# Mutating a nanobody against a Rickettsia BNR repeat-like domain protein

The target, a BNR repeat-like domain protein from Rickettsia argasii (possibly a single domain of it): MSSNPQIFQKGYRGFIQPTLVTGDSQNKIIMLVRPRKTDPLIPTYIHRSMSLDKGIHWNNLEPINLLNPDSAIDAINLSSNTLLLAYNRVINHLKSRNILSLAISYDEGLNYYPIIIKNSIYPEGDIEYSNILSEEYSYPAIIMNPDNNEIHVIYTFNRINLKHKVFQLLPK

The starting nanobody: QVQLVESGGGLVQPGGRLRLSCAASGFTTDNYVLQWYRQSPGTERELVAAIYIGINLVDYGDSVKGRFTISRDNAKTTVYLEMNSLKPEDTATYYCSADHDDVDYWGRGTQVTVSS

Computed backbone of the complex, before any changes:
Amino acid sequence: MSSNPQIFQKGYRGFIQPTLVTGDSQNKIIMLVRPRKTDPLIPTYIHRSMSLDKGIHWNNLEPINLLNPDSAIDAINLSSNTLLLAYNRVINHLKSRNILSLAISYDEGLNYYPIIIKNSIYPEGDIEYSNILSEEYSYPAIIMNPDNNEIHVIYTFNRINLKHKVFQLLPK
Amino acid sequence: QVQLVESGGGLVQPGGRLRLSCAASGFTTDNYVLQWYRQSPGTERELVAAIYIGINLVDYGDSVKGRFTISRDNAKTTVYLEMNSLKPEDTATYYCSADHDDVDYWGRGTQVTVSS
């Protein structure tokens, strides 16, 4: 027997593309999901659900305090309570997927601290270029290699290429 | 108020090493990033390395990965860039930069010249 954590909310048309991380106990699993919008101008948020029984039952989806432009996300554990989320950061809800960023949570995905990945290669003010190709960073996949503390992020760039970025997690 | 002072630049032969320092002060929280950028005449500014202080995560530009190492001291007031196996194409002005509360701070730069 399983529960259905999906709840239709005003301004949303569902949730898709979940990512799972573990919680602070053996049976606890955290789910983060991409919202789907009914109106591209309405702000929507990443949602979180939790299971205390290894995914048999899930509580209701609740928004976290990170906007999402109807785009894919991915998350990993750095430790039992700490997770790292790859997502598209929204500065202007009319611009989507032009900033790929990371956010860290120290409390099983309840509260997040954004980490802004600097990107100095965007050609600001290039109207003709943005009419042909918008710079888009989408569909991240993130893993941690525990042997060398490397964090790997792979993503789609401008719907044409795959890019690979590696971060090193330093010891404390 | 945030202040960044670079030092350690100079002239070095190919294959040599240098260590750049950025003395950083005036931060009120650990939620910021310190970065090294470089620029040669006629080129765009290039990210060399970054350290995200709150998470202790580091990143490197592709052209320096494996040769350069960013680190900071135990007091967390100085950030270093250890530069090994230097090549003539590493010749540039190197800038220390910080992003804190969406405000960018820049040092004045230090020159690195790699030449025979």

The target site combined a strand running from K165 to L170, a loop stretch from Y113 to S120, and nearby residues such as I104 and Y106. Residues are numbered sequentially along each chain, not by an antibody scheme. All structures and binding effects here were model predictions, and experiments might show otherwise.

At the start, binder N56 and V58 in CDR2 formed backbone hydrogen bonds with target L170 and Q168. Binder Y52, I55 and L57 lay against a hydrophobic surface made of target I104, I115, F167 and L169. Salt bridges joined binder D59 to target K165, and binder D99 and D104 to target K118. Each mutant was built on and compared with the best design so far, called the template.

## Q35W

The Q35W mutant was predicted to bind the target far worse. Binder Q35, in CDR1, had only grazed target K118, and with tryptophan the complex could not be modelled with confidence. The bulky indole may have found too little room.

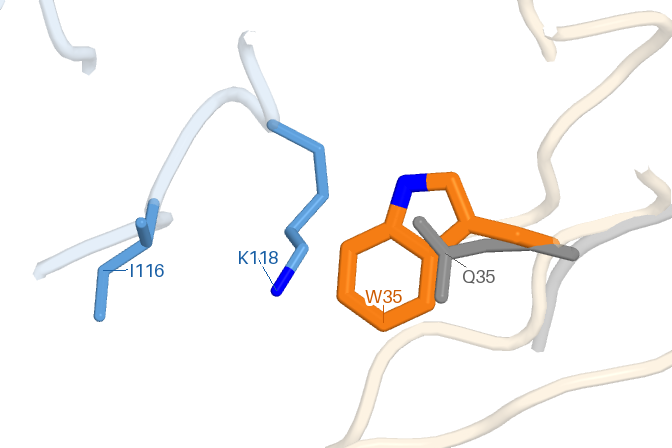
Q35W laid onto the template's pose near target I116 and K118, with the old side chain in gray, the new one in orange and target residues in blue. Each close-up shows one of several predicted models, with close polar atoms joined by dashes; the text counts only contacts that most of the models share.

## D102P

As far as predicted binding went, D102P was strongly detrimental. Binder D102, in CDR3, had made only faint contact with target R89 and I116, and the mutant had no reliable pose. Proline restricts the backbone and removes its NH, so it may have distorted the loop.

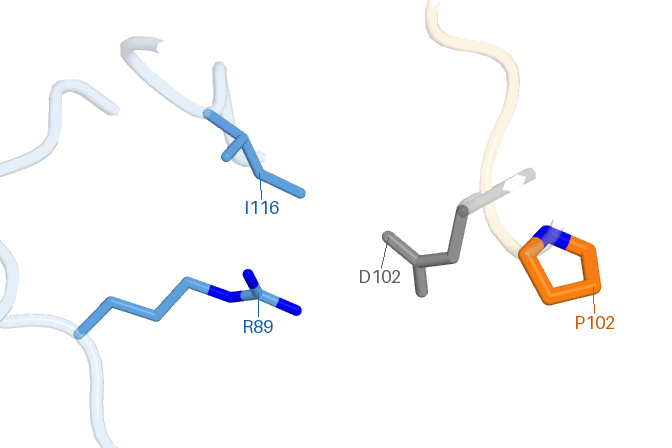
D102P laid onto the template's pose, with target R89 and I116.

## V58L

With V58L, predicted binding weakened. Binder V58 had paired its backbone with target Q168 while its side chain rested on Q168 and L170. The mutant's placement was uncertain. Leucine is longer than valine and less inclined to form a strand, and either difference might have disturbed the pairing.

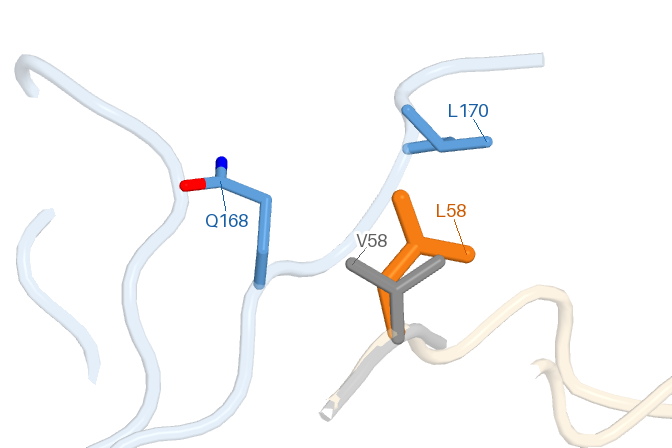
V58L beside target Q168 and L170.

## Y52R

The predicted effect of Y52R on binding was very unfavorable. The ring of binder Y52 had lain against target I115, whereas the mutant yielded no trustworthy complex. A flexible, charged side chain was probably a poor replacement for a flat ring on this hydrophobic surface.

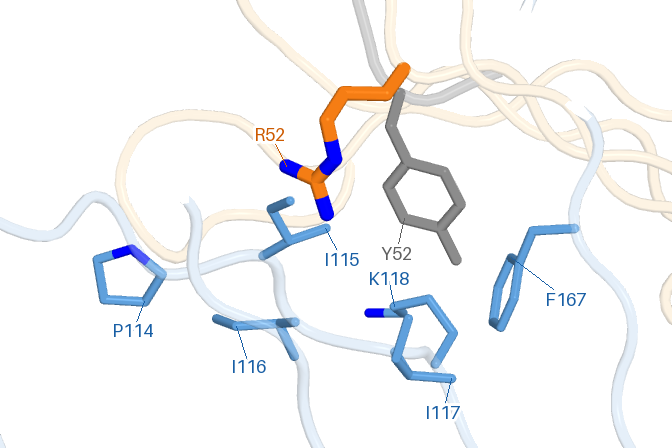
Y52R laid onto the template's pose, with target residues including I115, I117 and F167.

## V58I

V58I was a regression from the template in predicted binding, and its pose was unresolved. Isoleucine keeps valine's branched beta carbon and its preference for strands. Taken with V58L, this suggested that one extra carbon was already too much beside target Q168 and L170.

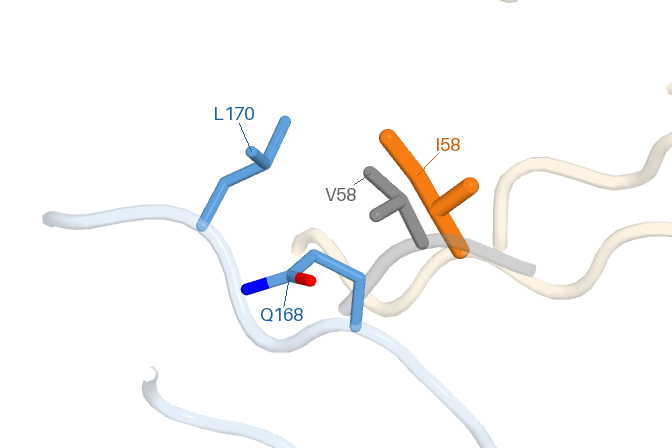
V58I next to target Q168 and L170.

## D104F

For the D104F mutant, the interface was predicted to be weaker. Binder D104, in CDR3, had formed a salt bridge with target K118, which phenylalanine cannot do. With no dependable pose, the loss of the charge could not be separated from the arrival of a large hydrophobic ring.

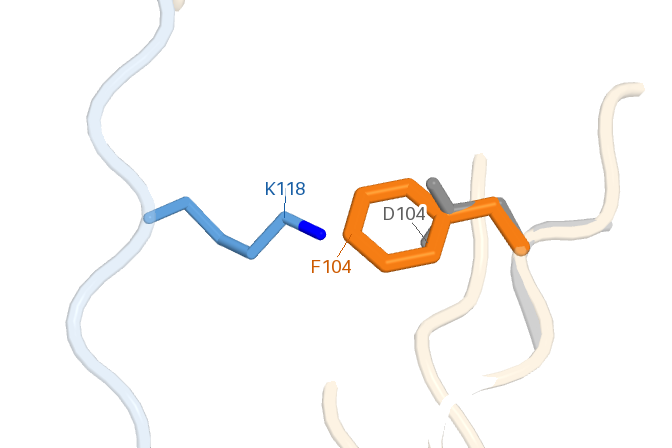
D104F laid onto the template's pose, with target K118.

## N31G

For predicted binding, N31G was highly detrimental. Binder N31, in CDR1, had merely brushed target P114, and the mutant could not be placed with confidence. So slight a contact did not explain the result, although glycine may have loosened the loop.

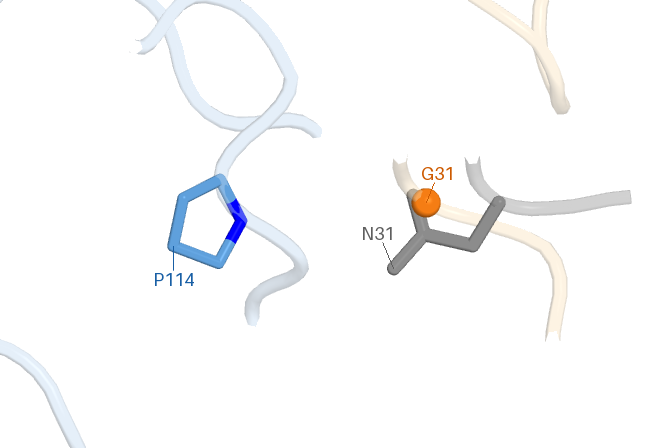
N31G near target P114.

## V58T

With V58T, modelled binding weakened sharply, and no convincing pose emerged. Threonine has nearly valine's shape but carries a hydroxyl in place of one methyl. The binder position facing target Q168 and L170 therefore seemed to need a side chain that was both compact and nonpolar.

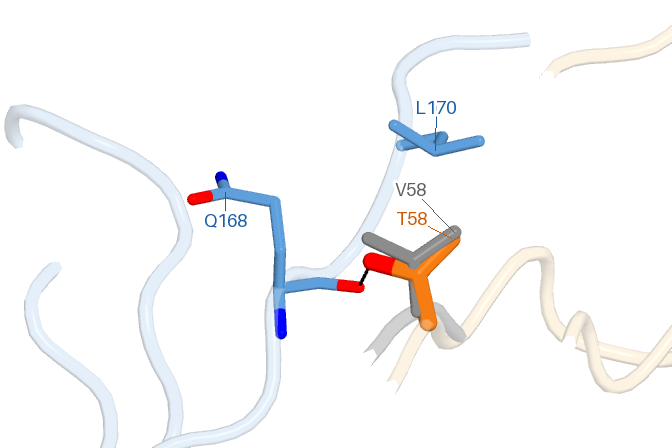
V58T with target Q168 and L170.

## N56Y/L57V/V58S

The computed effect of N56Y/L57V/V58S on binding was strongly negative. These binder residues had run alongside the target strand, with N56 against L170, L57 against F167 and L169, and V58 against Q168 and L170. The mutant's pose was uncertain. Serine at 58 echoed the polar change in V58T, but no single mutation could be blamed, and the starting design remained the template.

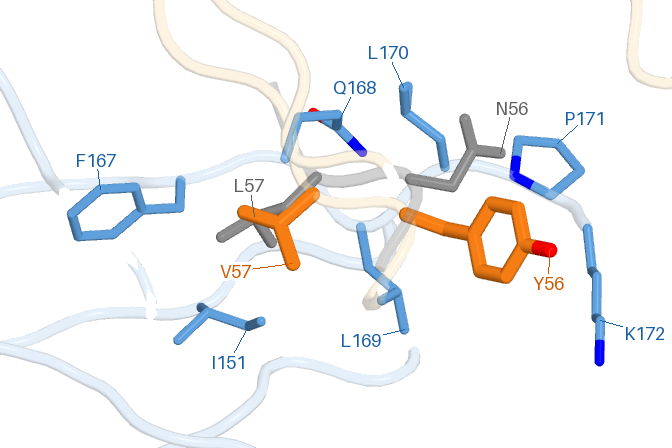
N56Y and L57V along target F167 to K172, with I151 also drawn.

## V33T

V33T was a large improvement on the template in predicted binding. Binder V33, in CDR1, had made no lasting contact. T33 formed a hydrogen bond to the backbone of target I116 and packed against I117. Binder Q35 and Y37 also gained hydrogen bonds to the backbone of target K118, and binder A50 settled onto target I117. Meanwhile, binder I55 left target I115, and binder N56 lost its hydrogen bond to target P171.

The swap that had been unfavorable at position 58 suited position 33, probably because here the hydroxyl had a backbone partner and could anchor CDR1 to the target loop. This mutant became the template.

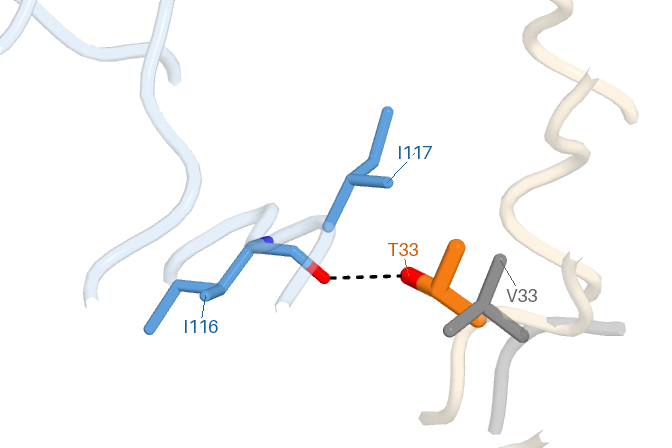
V33T beside target I116 and I117.

## A50V/D59M/D99E

The A50V/D59M/D99E mutant was expected to bind far worse and gave no reliable pose. In the template, binder A50 had touched target I117, while binder D59 and D99 had formed salt bridges with target K165 and K118. Valine might have crowded I117, and methionine removed the charge facing K165, but the contribution of each mutation was unknown.

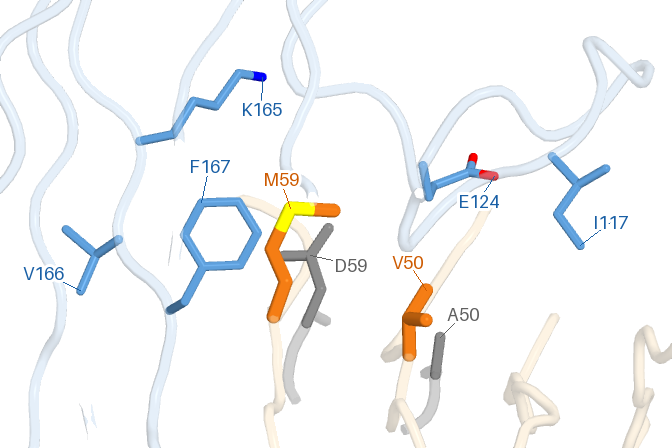
D59M and A50V, with target residues including I117, K165 and F167.

## D59G

As far as modelled binding went, D59G was very detrimental. Binder D59, in CDR2, had both paired with the charge of target K165 and rested on F167. Glycine has no side chain for either job and adds flexibility, which may explain why no credible pose was found.

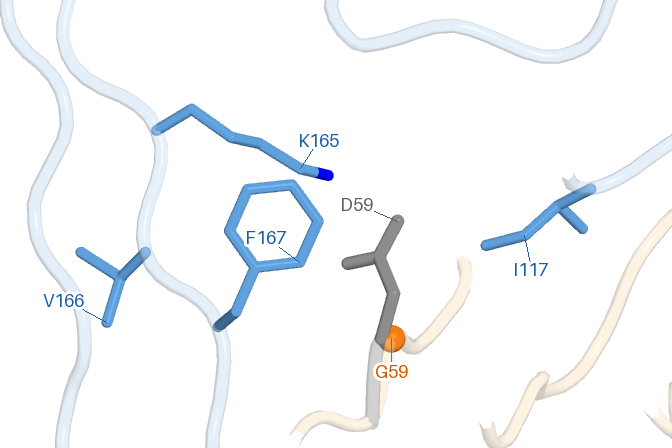
D59G laid onto the template's pose, with target I117 and K165 to F167.

## D59Y

With D59Y, predicted binding fell steeply. Binder Y59 kept the contact with target F167 and added one with I117, but the salt bridge to K165 was gone, and binder L57 lost contact with target I115. Every replacement tried at 59 had removed the negative charge, suggesting that extra packing could not stand in for it.

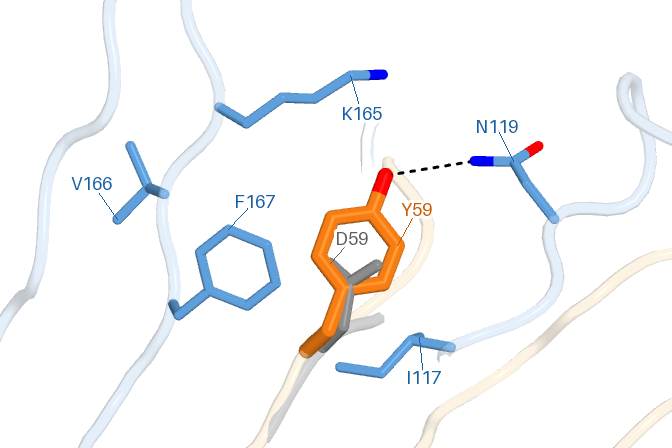
D59Y among target I117, N119 and K165 to F167.

## Y52F

The predicted effect of Y52F on binding was favorable. Binder F52 packed against target I104 and I115, just as tyrosine had in the template. Elsewhere, binder N31 gained a hydrogen bond to target Y106 while binder I55 lost contact with it, and binder K65 came close to the like-charged target K165. The ring's own contacts did not explain the gain, but a surface of isoleucines plausibly preferred a ring without a hydroxyl. Y52F joined V33T in the template.

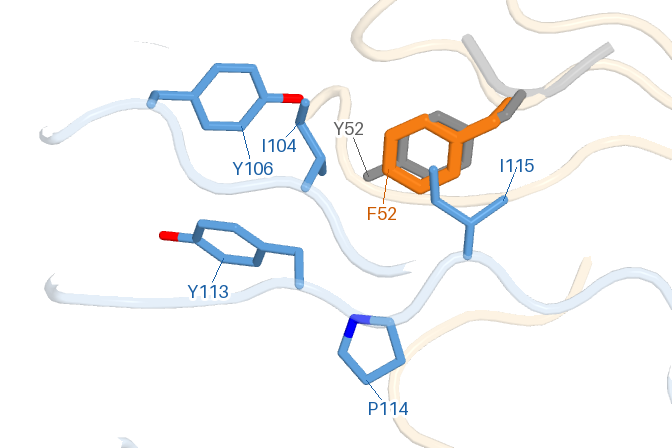
Y52F with target I104, Y106 and Y113 to I115.

## I55V/N56E/L57I

I55V/N56E/L57I fell behind the template in predicted binding. Binder V55 kept target I104 but exchanged L169 for Y106, and binder E56 preserved the backbone pairing with target L170. Binder I57 stayed on target F167 but traded I115 and L169 for L84 and I151. Binder G54 also lost a backbone hydrogen bond to target K172. Neither 55 nor 57 now covered target L169, a possible cause, though no mutation was tested alone.

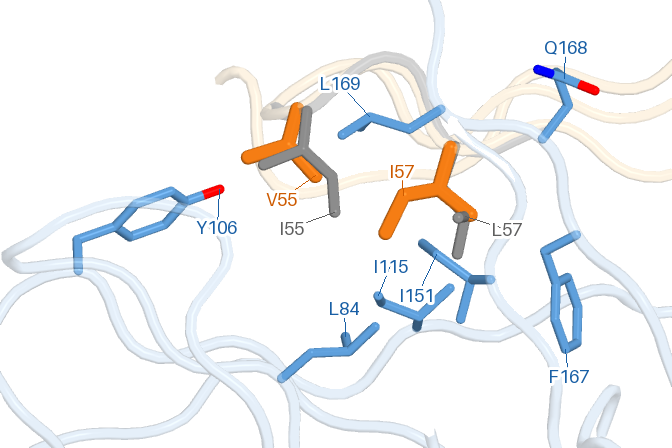
L57I and I55V with target residues including L84, Y106, I115, I151, F167 and L169.

## D99E/D102Y/D104T

For the D99E/D102Y/D104T mutant, the interface was predicted to be stronger. In CDR3, binder E99 kept the salt bridge to target K118 and the contact with I116, and now also packed along K118. Binder D102 had scarcely reached target R89, whereas Y102 lay against both R89 and I116. Binder T104 gave up its predecessor's salt bridge to target K118, and binder L47 lost contact with target N119.

A tyrosine ring can suit both an arginine and an aliphatic neighbor, so added packing may have outweighed the losses, but the credit belonged to the set. The result also showed that the charge at binder 104 was dispensable in this setting. All three mutations were carried forward.

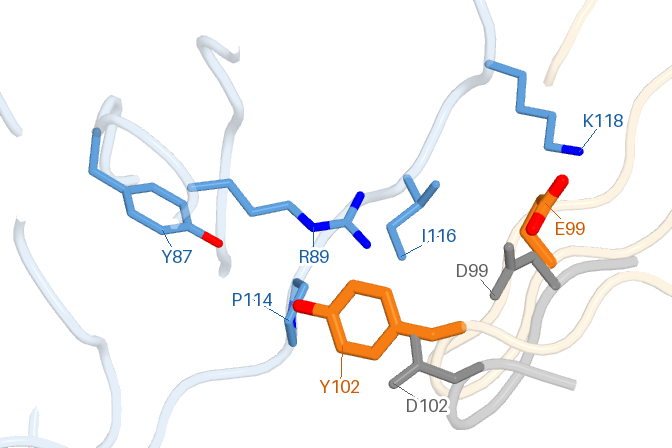
D99E and D102Y with target residues including R89, I116 and K118.

## I51F

In terms of predicted binding, I51F was strongly detrimental. Binder I51, in CDR2, had hardly touched target L170. F51 packed against it, but the pose shifted. Although binder I55 gained contact with target I115, binder N31, T33 and Q35 lost their hydrogen bonds to target Y106, I116 and K118. The larger side chain seemed to have gained local contact at the expense of the CDR1 anchor.

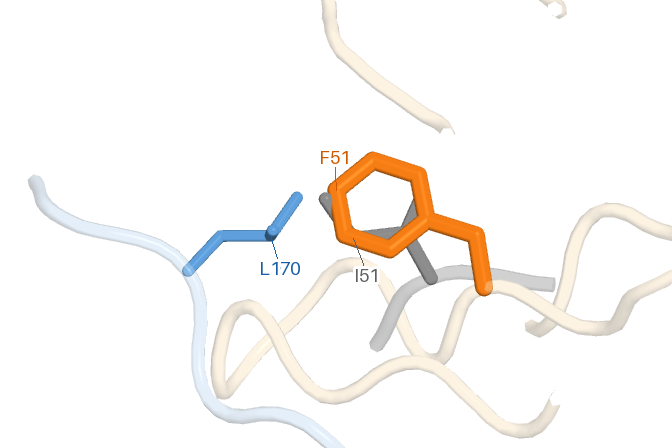
I51F beside target L170.

## F52V

With F52V, computed binding weakened greatly. Binder V52 still touched target I115 but no longer reached I104. Binder N31 lost its hydrogen bond to target Y106, and binder I55 and L57 lost target L169 and I115, respectively. New contacts from binder Q35, I55 and T104 to target I117, L78 and N119 evidently did not compensate. Together with Y52R and Y52F, this suggested that the position needed a broad nonpolar ring.

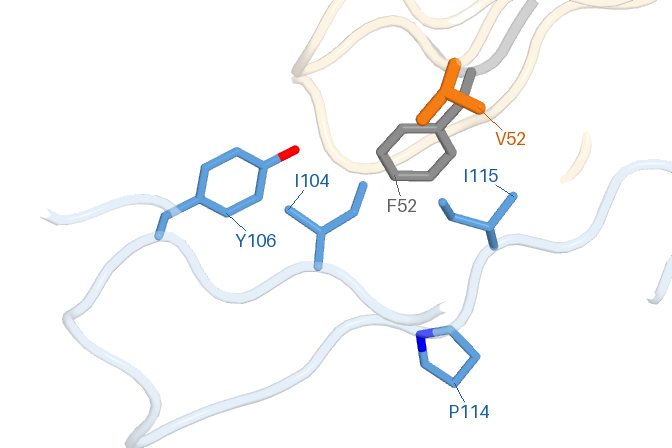
F52V with target I104, Y106, P114 and I115.

## The final design

The best design was V33T/Y52F/D99E/D102Y/D104T. It had a confidently modelled interface and was predicted to bind far better than the starting nanobody.

Its sequence: QVQLVESGGGLVQPGGRLRLSCAASGFTTDNYTLQWYRQSPGTERELVAAIFIGINLVDYGDSVKGRFTISRDNAKTTVYLEMNSLKPEDTATYYCSAEHDYVTYWGRGTQVTVSS

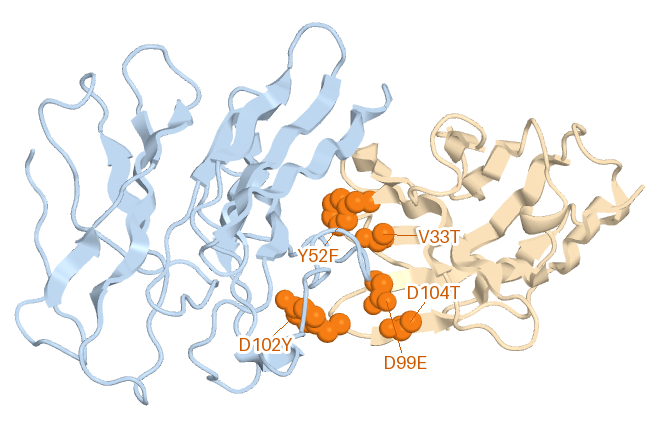
The final complex, with the target in pale blue, the binder in pale orange and the side chains that differ from the start as orange spheres.

## What this target wanted from a binder

Along the target strand, the predictions favored backbone pairing from binder 56 and 58 to target L170 and Q168, with a compact, nonpolar valine at 58 and a negative charge at 59 for target K165. Over the hydrophobic surface of target I104, I115, F167 and L169, they favored phenylalanine at binder 52, supported by I55 and L57.

Along the target loop, they favored polar side chains able to reach the backbone, with binder T33 bonding to target I116 and binder Q35 to target K118. Binder N31 added a hydrogen bond to target Y106. In CDR3, an acid at 99 served target K118 and tyrosine at 102 covered target R89 and I116, though E99, Y102 and T104 were supported only as a group.

The predictions disfavored large aromatics at binder 35, 51 and 104, glycine at 31, proline at 102, arginine or valine at 52, larger or polar residues at 58, and loss of the acid at 59. New packing was not favored when it cost the salt bridge to target K165 or the hydrogen bonds anchoring CDR1.